Designing a small protein binder for LppV

The target is LppV, a lipoprotein from Mycobacterium. The binding site spans several strands, their neighbouring loops and a short helical stretch, and it mixes aromatic side chains with charged ones.

The target sequence, which may cover just one domain, is: MSISGCGAADSGPHGNPGPQRVAELENGLRSKPSFETAKSEYTSAMSEMADKVAALVPGMKWTVDENSWDHCAGEYVWTRAVRVFERIVFDRRIPDEIWPKALQIVKDGAARFGATTVNVFVDQPGNKDLAISGSGAQFHFGTAVQTILTATSDCRMRETDTQTPTSTPSSQPHP

The starting design, a minibinder of 69 residues, is: MEEPEEVYIKFRGKEIRVPAEDAEEVVRELIDYVIKYDTSSPYPRIEKDPRLIRYYYWGFRILVYRERR

The predicted pose of the binder on its target:
């Protein structure tokens, strides 16, 4: 509750930090592999996890429902960076007796991206729903009528945005 | 005049442009569609940032924003 001293304006990342700060954030992200590289890595990892999970459940099939992007959050919402987002749908539920093995497969795959913190939303017979997060990545795994697996990466710069900023045509030209 | 009268709604990798005044109705219809798949979450989780609103629903994401990425 000692927030009176911390009540100064702009103590959080909610406002536009200005172009210099945005450039600093983007430059920091350029040390990471691009969005396109990350999308390839997540696609491969998600396919491996989906194959292993489906193998546990007789007749289970899966499809990629979305493999796209999501906005960044926090201070990165003001940058051009994006996150990988992939949603996989399995065509049936995972039985309760199989769920622990399926979950372990997803936990192992997620850990490769630094996602190791589990947050359970629902843990009931026939109904499981949780997320695994860490290092800016998050995986969502749940089963009920169907089963879903999603991945969201940390923030990445697109390859088209990794070049040095083009010189801005100045508006100093006077009309 | 600087205020855009339209927003983008992204769902399942598709982006549409709608009048801002219609956005709530479009989102509601998308949520109604998604509810047919979700028995574990009777309502969306909503996250608001300065540049977008994100609805989470059974692994679906509905994004509402003014500026494209």
């Amino acid at each position: 509750m000692s927030i009176s001293g911390c009540g100064a304006a702009d103590s959080g990342p909610h406002g536009n930090p200005g172009p210099q700060r945005v450039a600093e954030l983007e430059n920091g992200l350029r040390s990471k592999p691009s969005f396109e590289t990350a999308k390839s890595e997540y696609t491969s990892a998600m396919s491996e996890m989906a194959d292993k999970v489906a193998a546990l459940v007789p007749g289970m099939k899966w499809t990629v429902d979305e493999n796209s992007w999501d906005h960044c959050a926090g201070e990165y919402v003001w940058t051009r960076a994006v996150r990988v987002f992939e949603r996989i749908v399995f065509d049936r539920r995972i039985p309760d007796e199989i769920w622990p093995k399926a979950l372990q497969i997803v936990k192992d795959g997620a850990a490769r991206f630094g996602a190791t913190t589990v947050n359970v939303f629902v843990d009931q017979p026939g109904n499981k729903d949780l997320a695994i997060s860490g290092s800016g990545a998050q995986f969502h795994f749940g089963t009920a009528v169907q089963t879903i697996l999603t991945a969201t990466s940390d923030c990445r710069m697109r390859e088209t945005d990794t070049q040095t900023p083009t010189s801005t045509p100045s508006s100093q030209p006077h009309p | 005049m600087e205020e855009p009268e339209e927003v983008y709604i992204k769902f399942r990798g598709k982006e549409i442009r709608v009048p801002a005044e219609d956005a709530e109705e479009v989102v509601r219809e998308l949520i109604d569609y998604v509810i047919k798949y979700d028995t574990s979450s009777p309502y969306p989780r909503i996250e608001k940032d300065p540049r977008l609103i994100r609805y989470y629903y059974w692994g679906f994401r509905i994004l509402v924003y003014r500026e494209r990425r």

Every structure and outcome here is a computer prediction, and none has been measured. Each trial makes one change to the binder and is compared with the current lead, the best design up to that point.

The first trial is L52S, in the binder's fourth strand, where leucine rests against the target's H71. The variant ranks lower. Serine keeps that contact and adds a hydrogen bond to H71, but the binder's K10 loses its salt bridge to target E66. A nonpolar side chain may serve better here than an extra hydrogen bond.

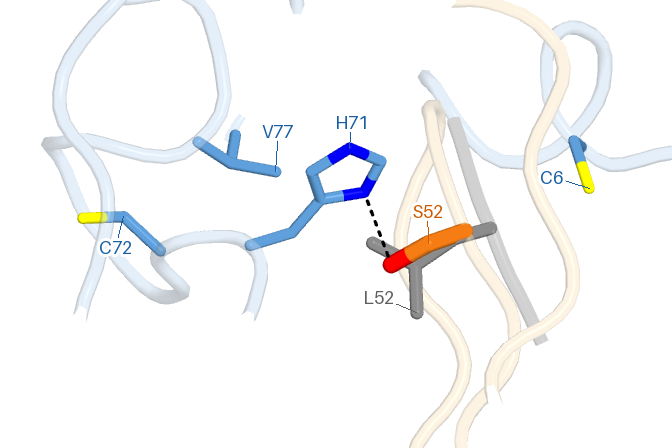
Close-up of L52S with target residues C6, H71, C72 and V77, showing the old side chain in gray, the new one in orange and the target in blue. Only one of the repeated predictions is pictured each time, with dashes for its possible hydrogen bonds; the text goes by what most predictions agree on, which may be fewer bonds.

Next is G59D, at a loop glycine whose backbone hydrogen-bonds to the target's R87. It comes out behind in the prediction. Aspartate forms a salt bridge with R87 and touches target I148, but the neighbouring binder residue, W58, loses its backbone bond to R87 and part of its packing. A side chain here probably disturbs how the loop sits.

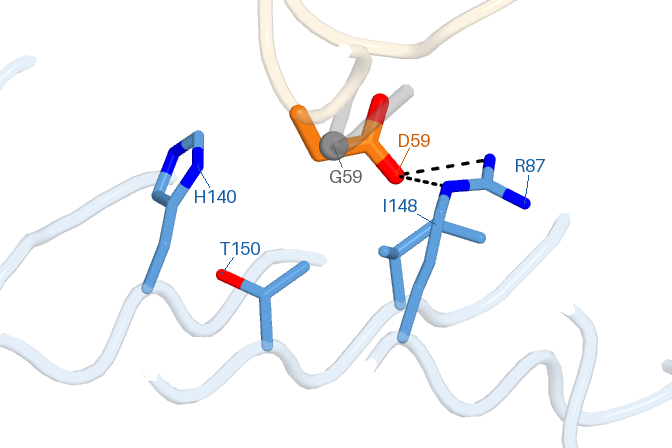
Close-up of G59D with target residues R87, H140, I148 and T150.

R12N replaces a loop arginine that lies against the target's D65 and forms a salt bridge with it. This design underperforms in silico. Asparagine hydrogen-bonds to target R87 instead, while the binder's W58 loses its backbone bond there. The new bond apparently cannot make up for the missing charge pair.

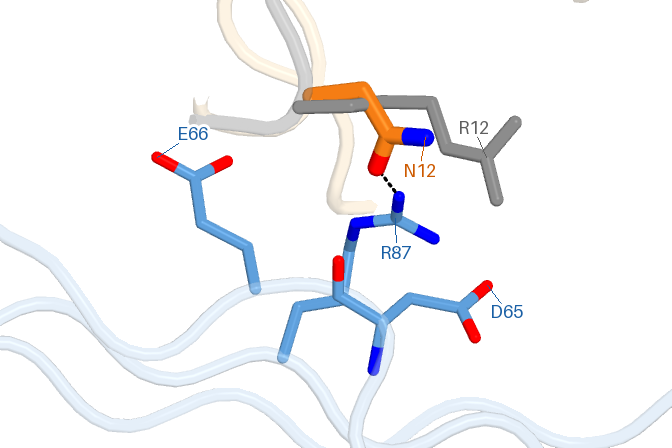
Close-up of R12N with target residues D65, E66 and R87.

R12I puts a branched, nonpolar residue in place of that same partner of D65. It ranks lower too. Isoleucine only grazes the target's D65 and E66, and the W58 backbone bond again disappears. Both results suggest that this acidic edge favors a long, positive side chain.

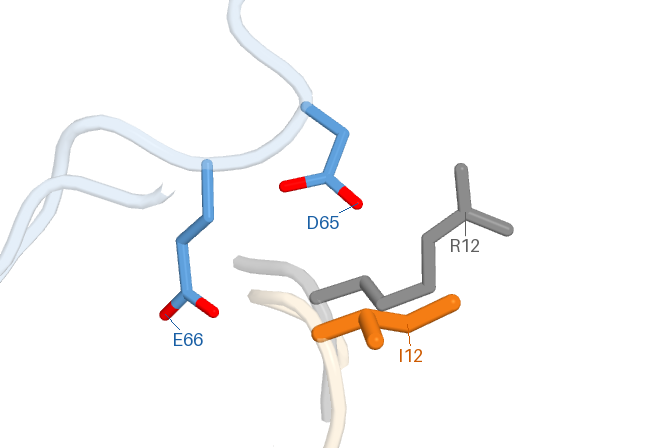
Close-up of R12I with target residues D65 and E66.

In the fifth strand, R61Q changes an arginine that forms a salt bridge with target D70, hydrogen-bonds to T152 and leans on F85, close to the target's positive R83. The variant comes out ahead in the prediction and becomes the current lead. Glutamine hydrogen-bonds to the backbone of target W69 and lies against D70 and F85, while the binder's Y56 gains contacts with F85 and H140. Relief of charge repulsion and the better seating of Y56 may together outweigh the lost salt bridge.

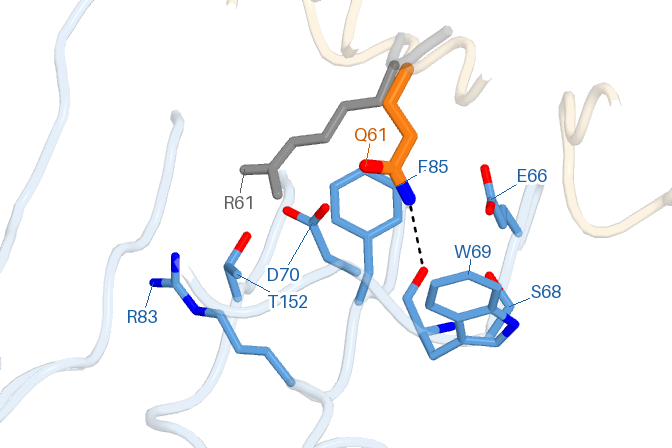
Close-up of R61Q with target residues E66, S68, W69, D70, R83, F85 and T152.

Further along that strand, Y65F removes the hydroxyl from a tyrosine that rests on the target's W69. The ranking is about the same, and the current lead stays. Phenylalanine makes the same contact, so the ring seems to be the useful part.

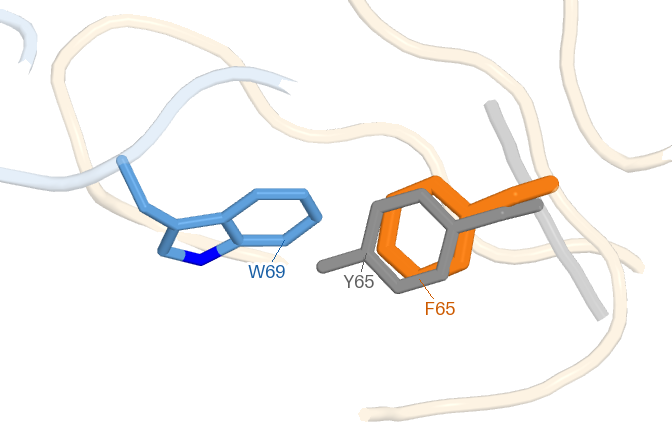
Close-up of Y65F with target residue W69.

W58R replaces the loop tryptophan that spreads across target D129, G142, T143, A144 and I148 and bonds to R87 through its backbone. The design falls far behind in the prediction. Arginine finds a salt bridge with D129 and hydrogen bonds to the target's N127 and K128 backbone, but gives up most of the old footprint. These polar links look like a poor substitute for a broad, flat ring.

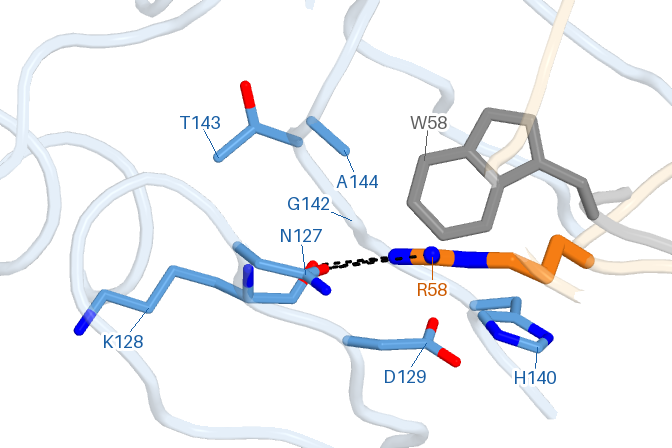
Close-up of W58R with target residues N127, K128, D129, H140, G142, T143 and A144.

E47I, in the third strand, changes a glutamate with no lasting contact to the target. It underperforms in silico. Isoleucine makes none either, though elsewhere the binder's Y56 comes away from target F85 and its D49 from V77. Any effect is presumably indirect.

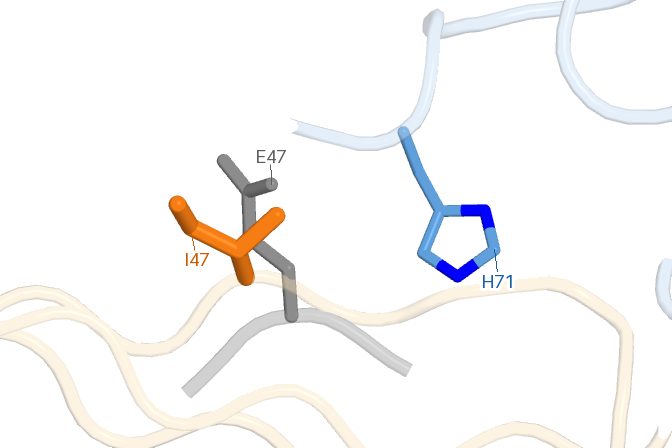
Close-up of E47I with target residue H71.

T39L alters a loop threonine that just brushes the target's A144 and V145. This one ranks much lower. Leucine finds no stable contact, and the binder's Y56 loses its packing on target F85 and H140. Threonine may help shape the loop, but its own contacts do not explain so large a drop.

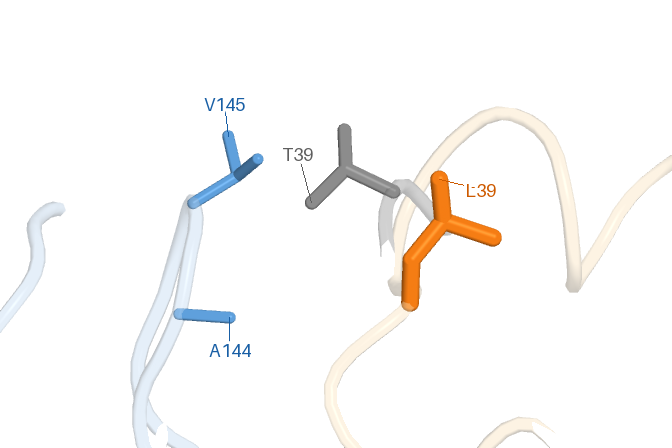
Close-up of T39L with target residues A144 and V145.

L63V shortens a fifth-strand leucine that sits against the target's W69. The variant underperforms badly in silico. No reliable bound arrangement is predicted, so there are no new contacts to inspect. Valine, shorter and branched nearer the backbone, may be unable to reach the tryptophan.

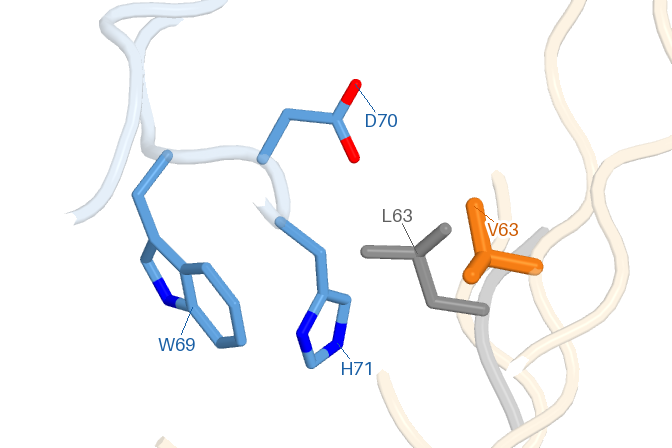
Close-up of L63V with target residues W69, D70 and H71.

With P50G, the change falls on a loop proline nestled against the target's helical V77 and W78. It comes out far behind in the prediction. Glycine scarcely meets target H14 and W78, the binder shifts position, and its R51 loses a hydrogen bond to the V77 backbone. Proline probably supplies both a nonpolar surface and a stiff turn.

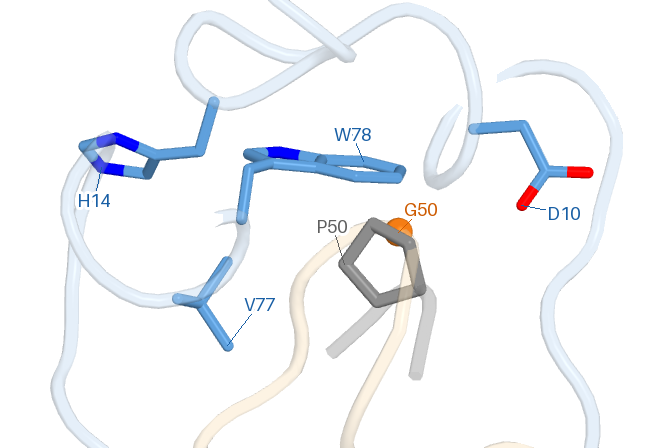
Close-up of P50G with target residues D10, H14, V77 and W78.

Next door in the third strand, D49Q replaces an aspartate that touches the target's V77. The design ranks far lower. Glutamine contacts target A73 instead, and the binder's Y56 loses its hold on F85 and H140. The longer side chain may fit poorly beside the helix.

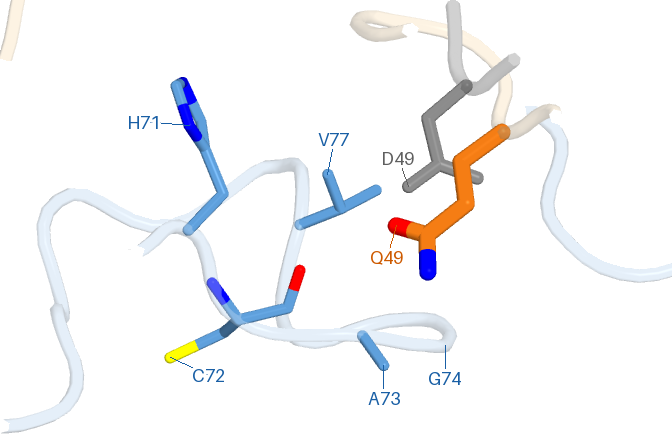
Close-up of D49Q with target residues H71, C72, A73, G74 and V77.

G59L returns to the glycine whose backbone bonds to target R87. It underperforms by a wide margin in silico, and the prediction offers no trustworthy complex. Since aspartate also did worse here, the loop probably needs glycine's small size or its freedom of backbone shape.

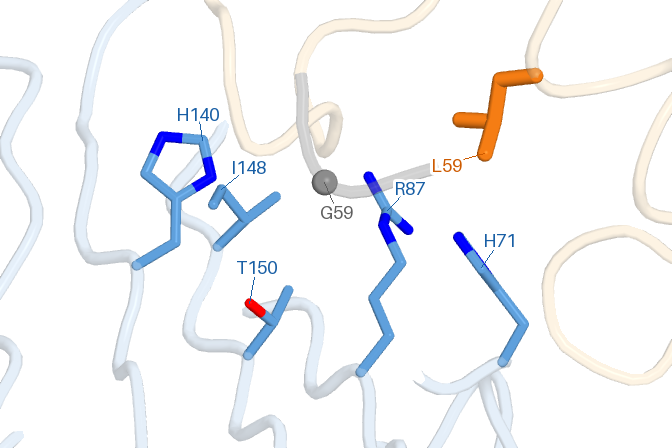
Close-up of G59L, laid onto the earlier design's pose, with target residues H71, R87, H140, I148 and T150.

K10R is in the first strand, where lysine forms a salt bridge with target E66, hydrogen-bonds to S68 and the W69 backbone, and lies along W69. The variant ranks far lower, with no dependable placement on the target. The charge is preserved, so the likely difficulty is shape: arginine's wide, flat tip may not fit where lysine's compact one reaches several partners.

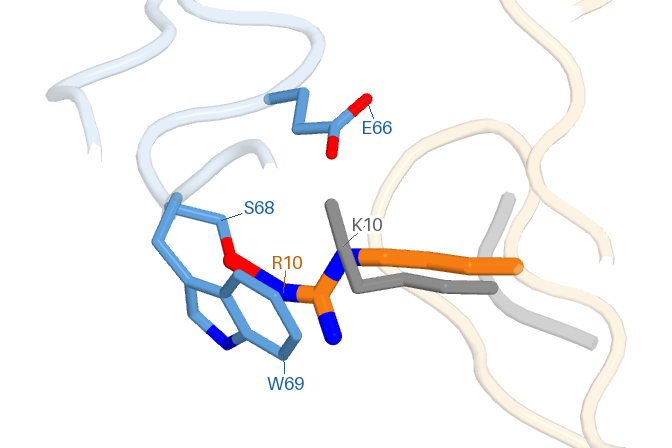
Close-up of K10R with target residues E66, S68 and W69.

D49N swaps the aspartate beside target V77 for its neutral counterpart. This design outperforms the current lead in silico and takes its place, keeping R61Q. Asparagine stays against V77, and the binder's Q61 gains a hydrogen bond to target E66. Glutamine is neutral too and fared far worse, so losing the charge seems to help only if the side chain stays short.

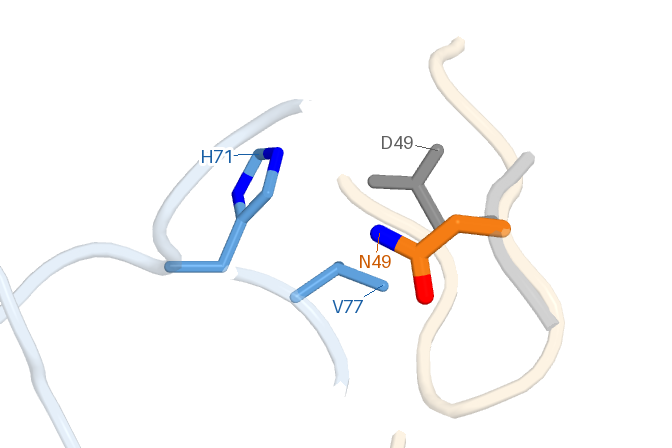
Close-up of D49N with target residues H71 and V77.

Y56M changes the fourth-strand tyrosine that lies on target F85 and H140 and hydrogen-bonds to H140 and T150. It lands far behind in the prediction. Methionine holds no consistent contact, the binder moves, and its W58 loses the backbone bond to target R87. The ring and hydroxyl probably anchor this region, though the trial cannot separate their roles.

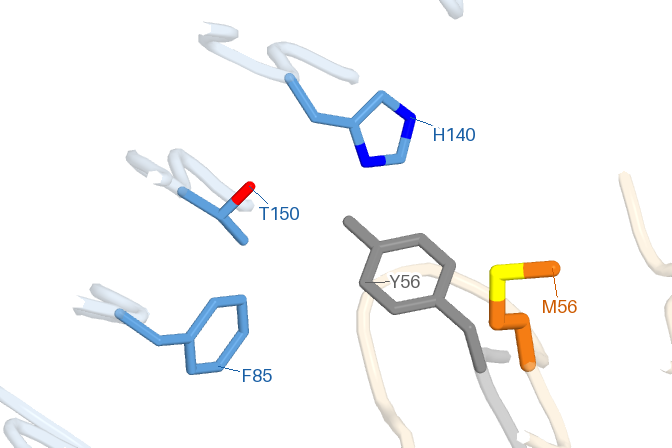
Close-up of Y56M with target residues F85, H140 and T150.

L52V revisits the leucine against the target's H71. The two designs come out roughly level, so leucine is kept. Valine still touches H71. Set beside the serine result, this suggests that nonpolar character matters more here than exact length.

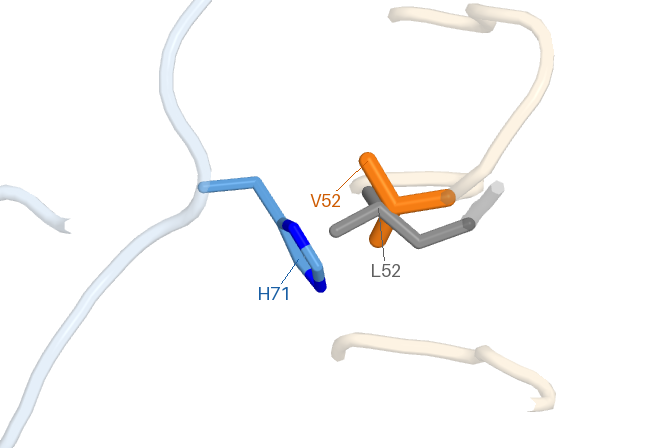
Close-up of L52V with target residue H71.

D38K reverses the charge of a loop aspartate that has no persistent contact with the target. It ranks higher and becomes the current lead. Lysine has no such contact either, so the interface does not explain the gain. Longer-range electrostatics or an effect on the binder's own loop are possibilities.

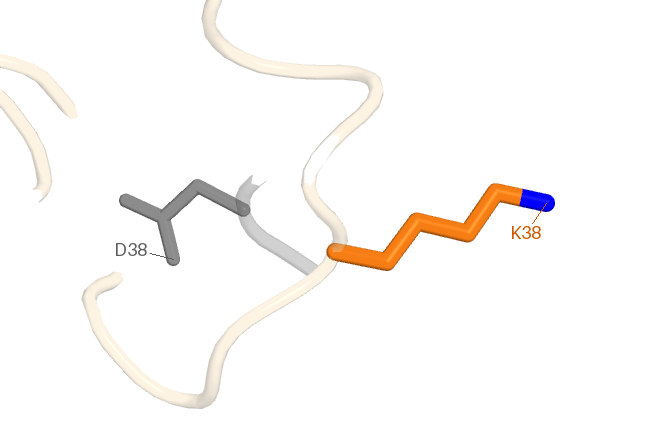
Close-up of D38K, with no target residue near enough to be drawn.

The best design overall carries D38K/D49N/R61Q. It ranks far higher than the starting design, and its interface is predicted with confidence.

Its sequence is: MEEPEEVYIKFRGKEIRVPAEDAEEVVRELIDYVIKYKTSSPYPRIEKNPRLIRYYYWGFQILVYRERR

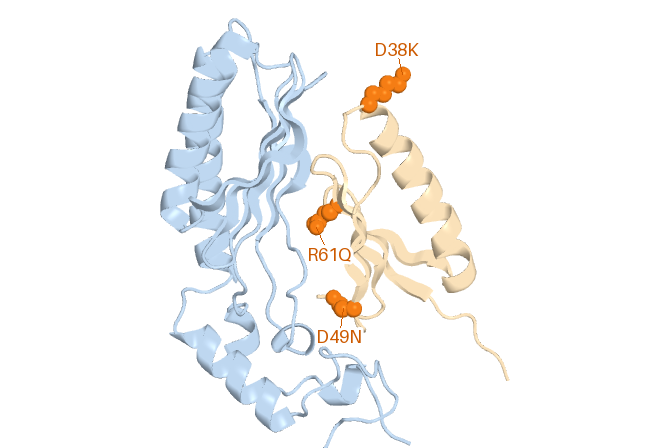
The whole final complex, with the target in pale blue, the binder in pale orange and the side chains that differ from the start as orange spheres.

So what does LppV want from a binder? The predictions favor two aromatic anchors: W58 across the target's G142 to A144 and I148, and Y56 against its F85, H140 and T150. They favor glycine at binder position 59, with its backbone bonded to target R87. On the acidic edge, they favor lysine specifically at position 10, facing E66, and arginine at 12, facing D65.

Around the target's W69 and H71, the preferred binder residues are leucine at 63, an aromatic ring at 65, and leucine or valine at 52. Beside target V77 and W78, they are proline at 50 and a short, neutral asparagine at 49. Glutamine is favored over arginine at 61, near the target's R83. At the margins, the predictions prefer lysine at 38 and retaining T39 and E47, for reasons that remain unclear.

What they disfavor is trading good packing for a new polar bond, adding a side chain at 59, or assuming that a similar residue will do. At positions 10 and 63, even a conservative change is enough to lose a convincing predicted complex.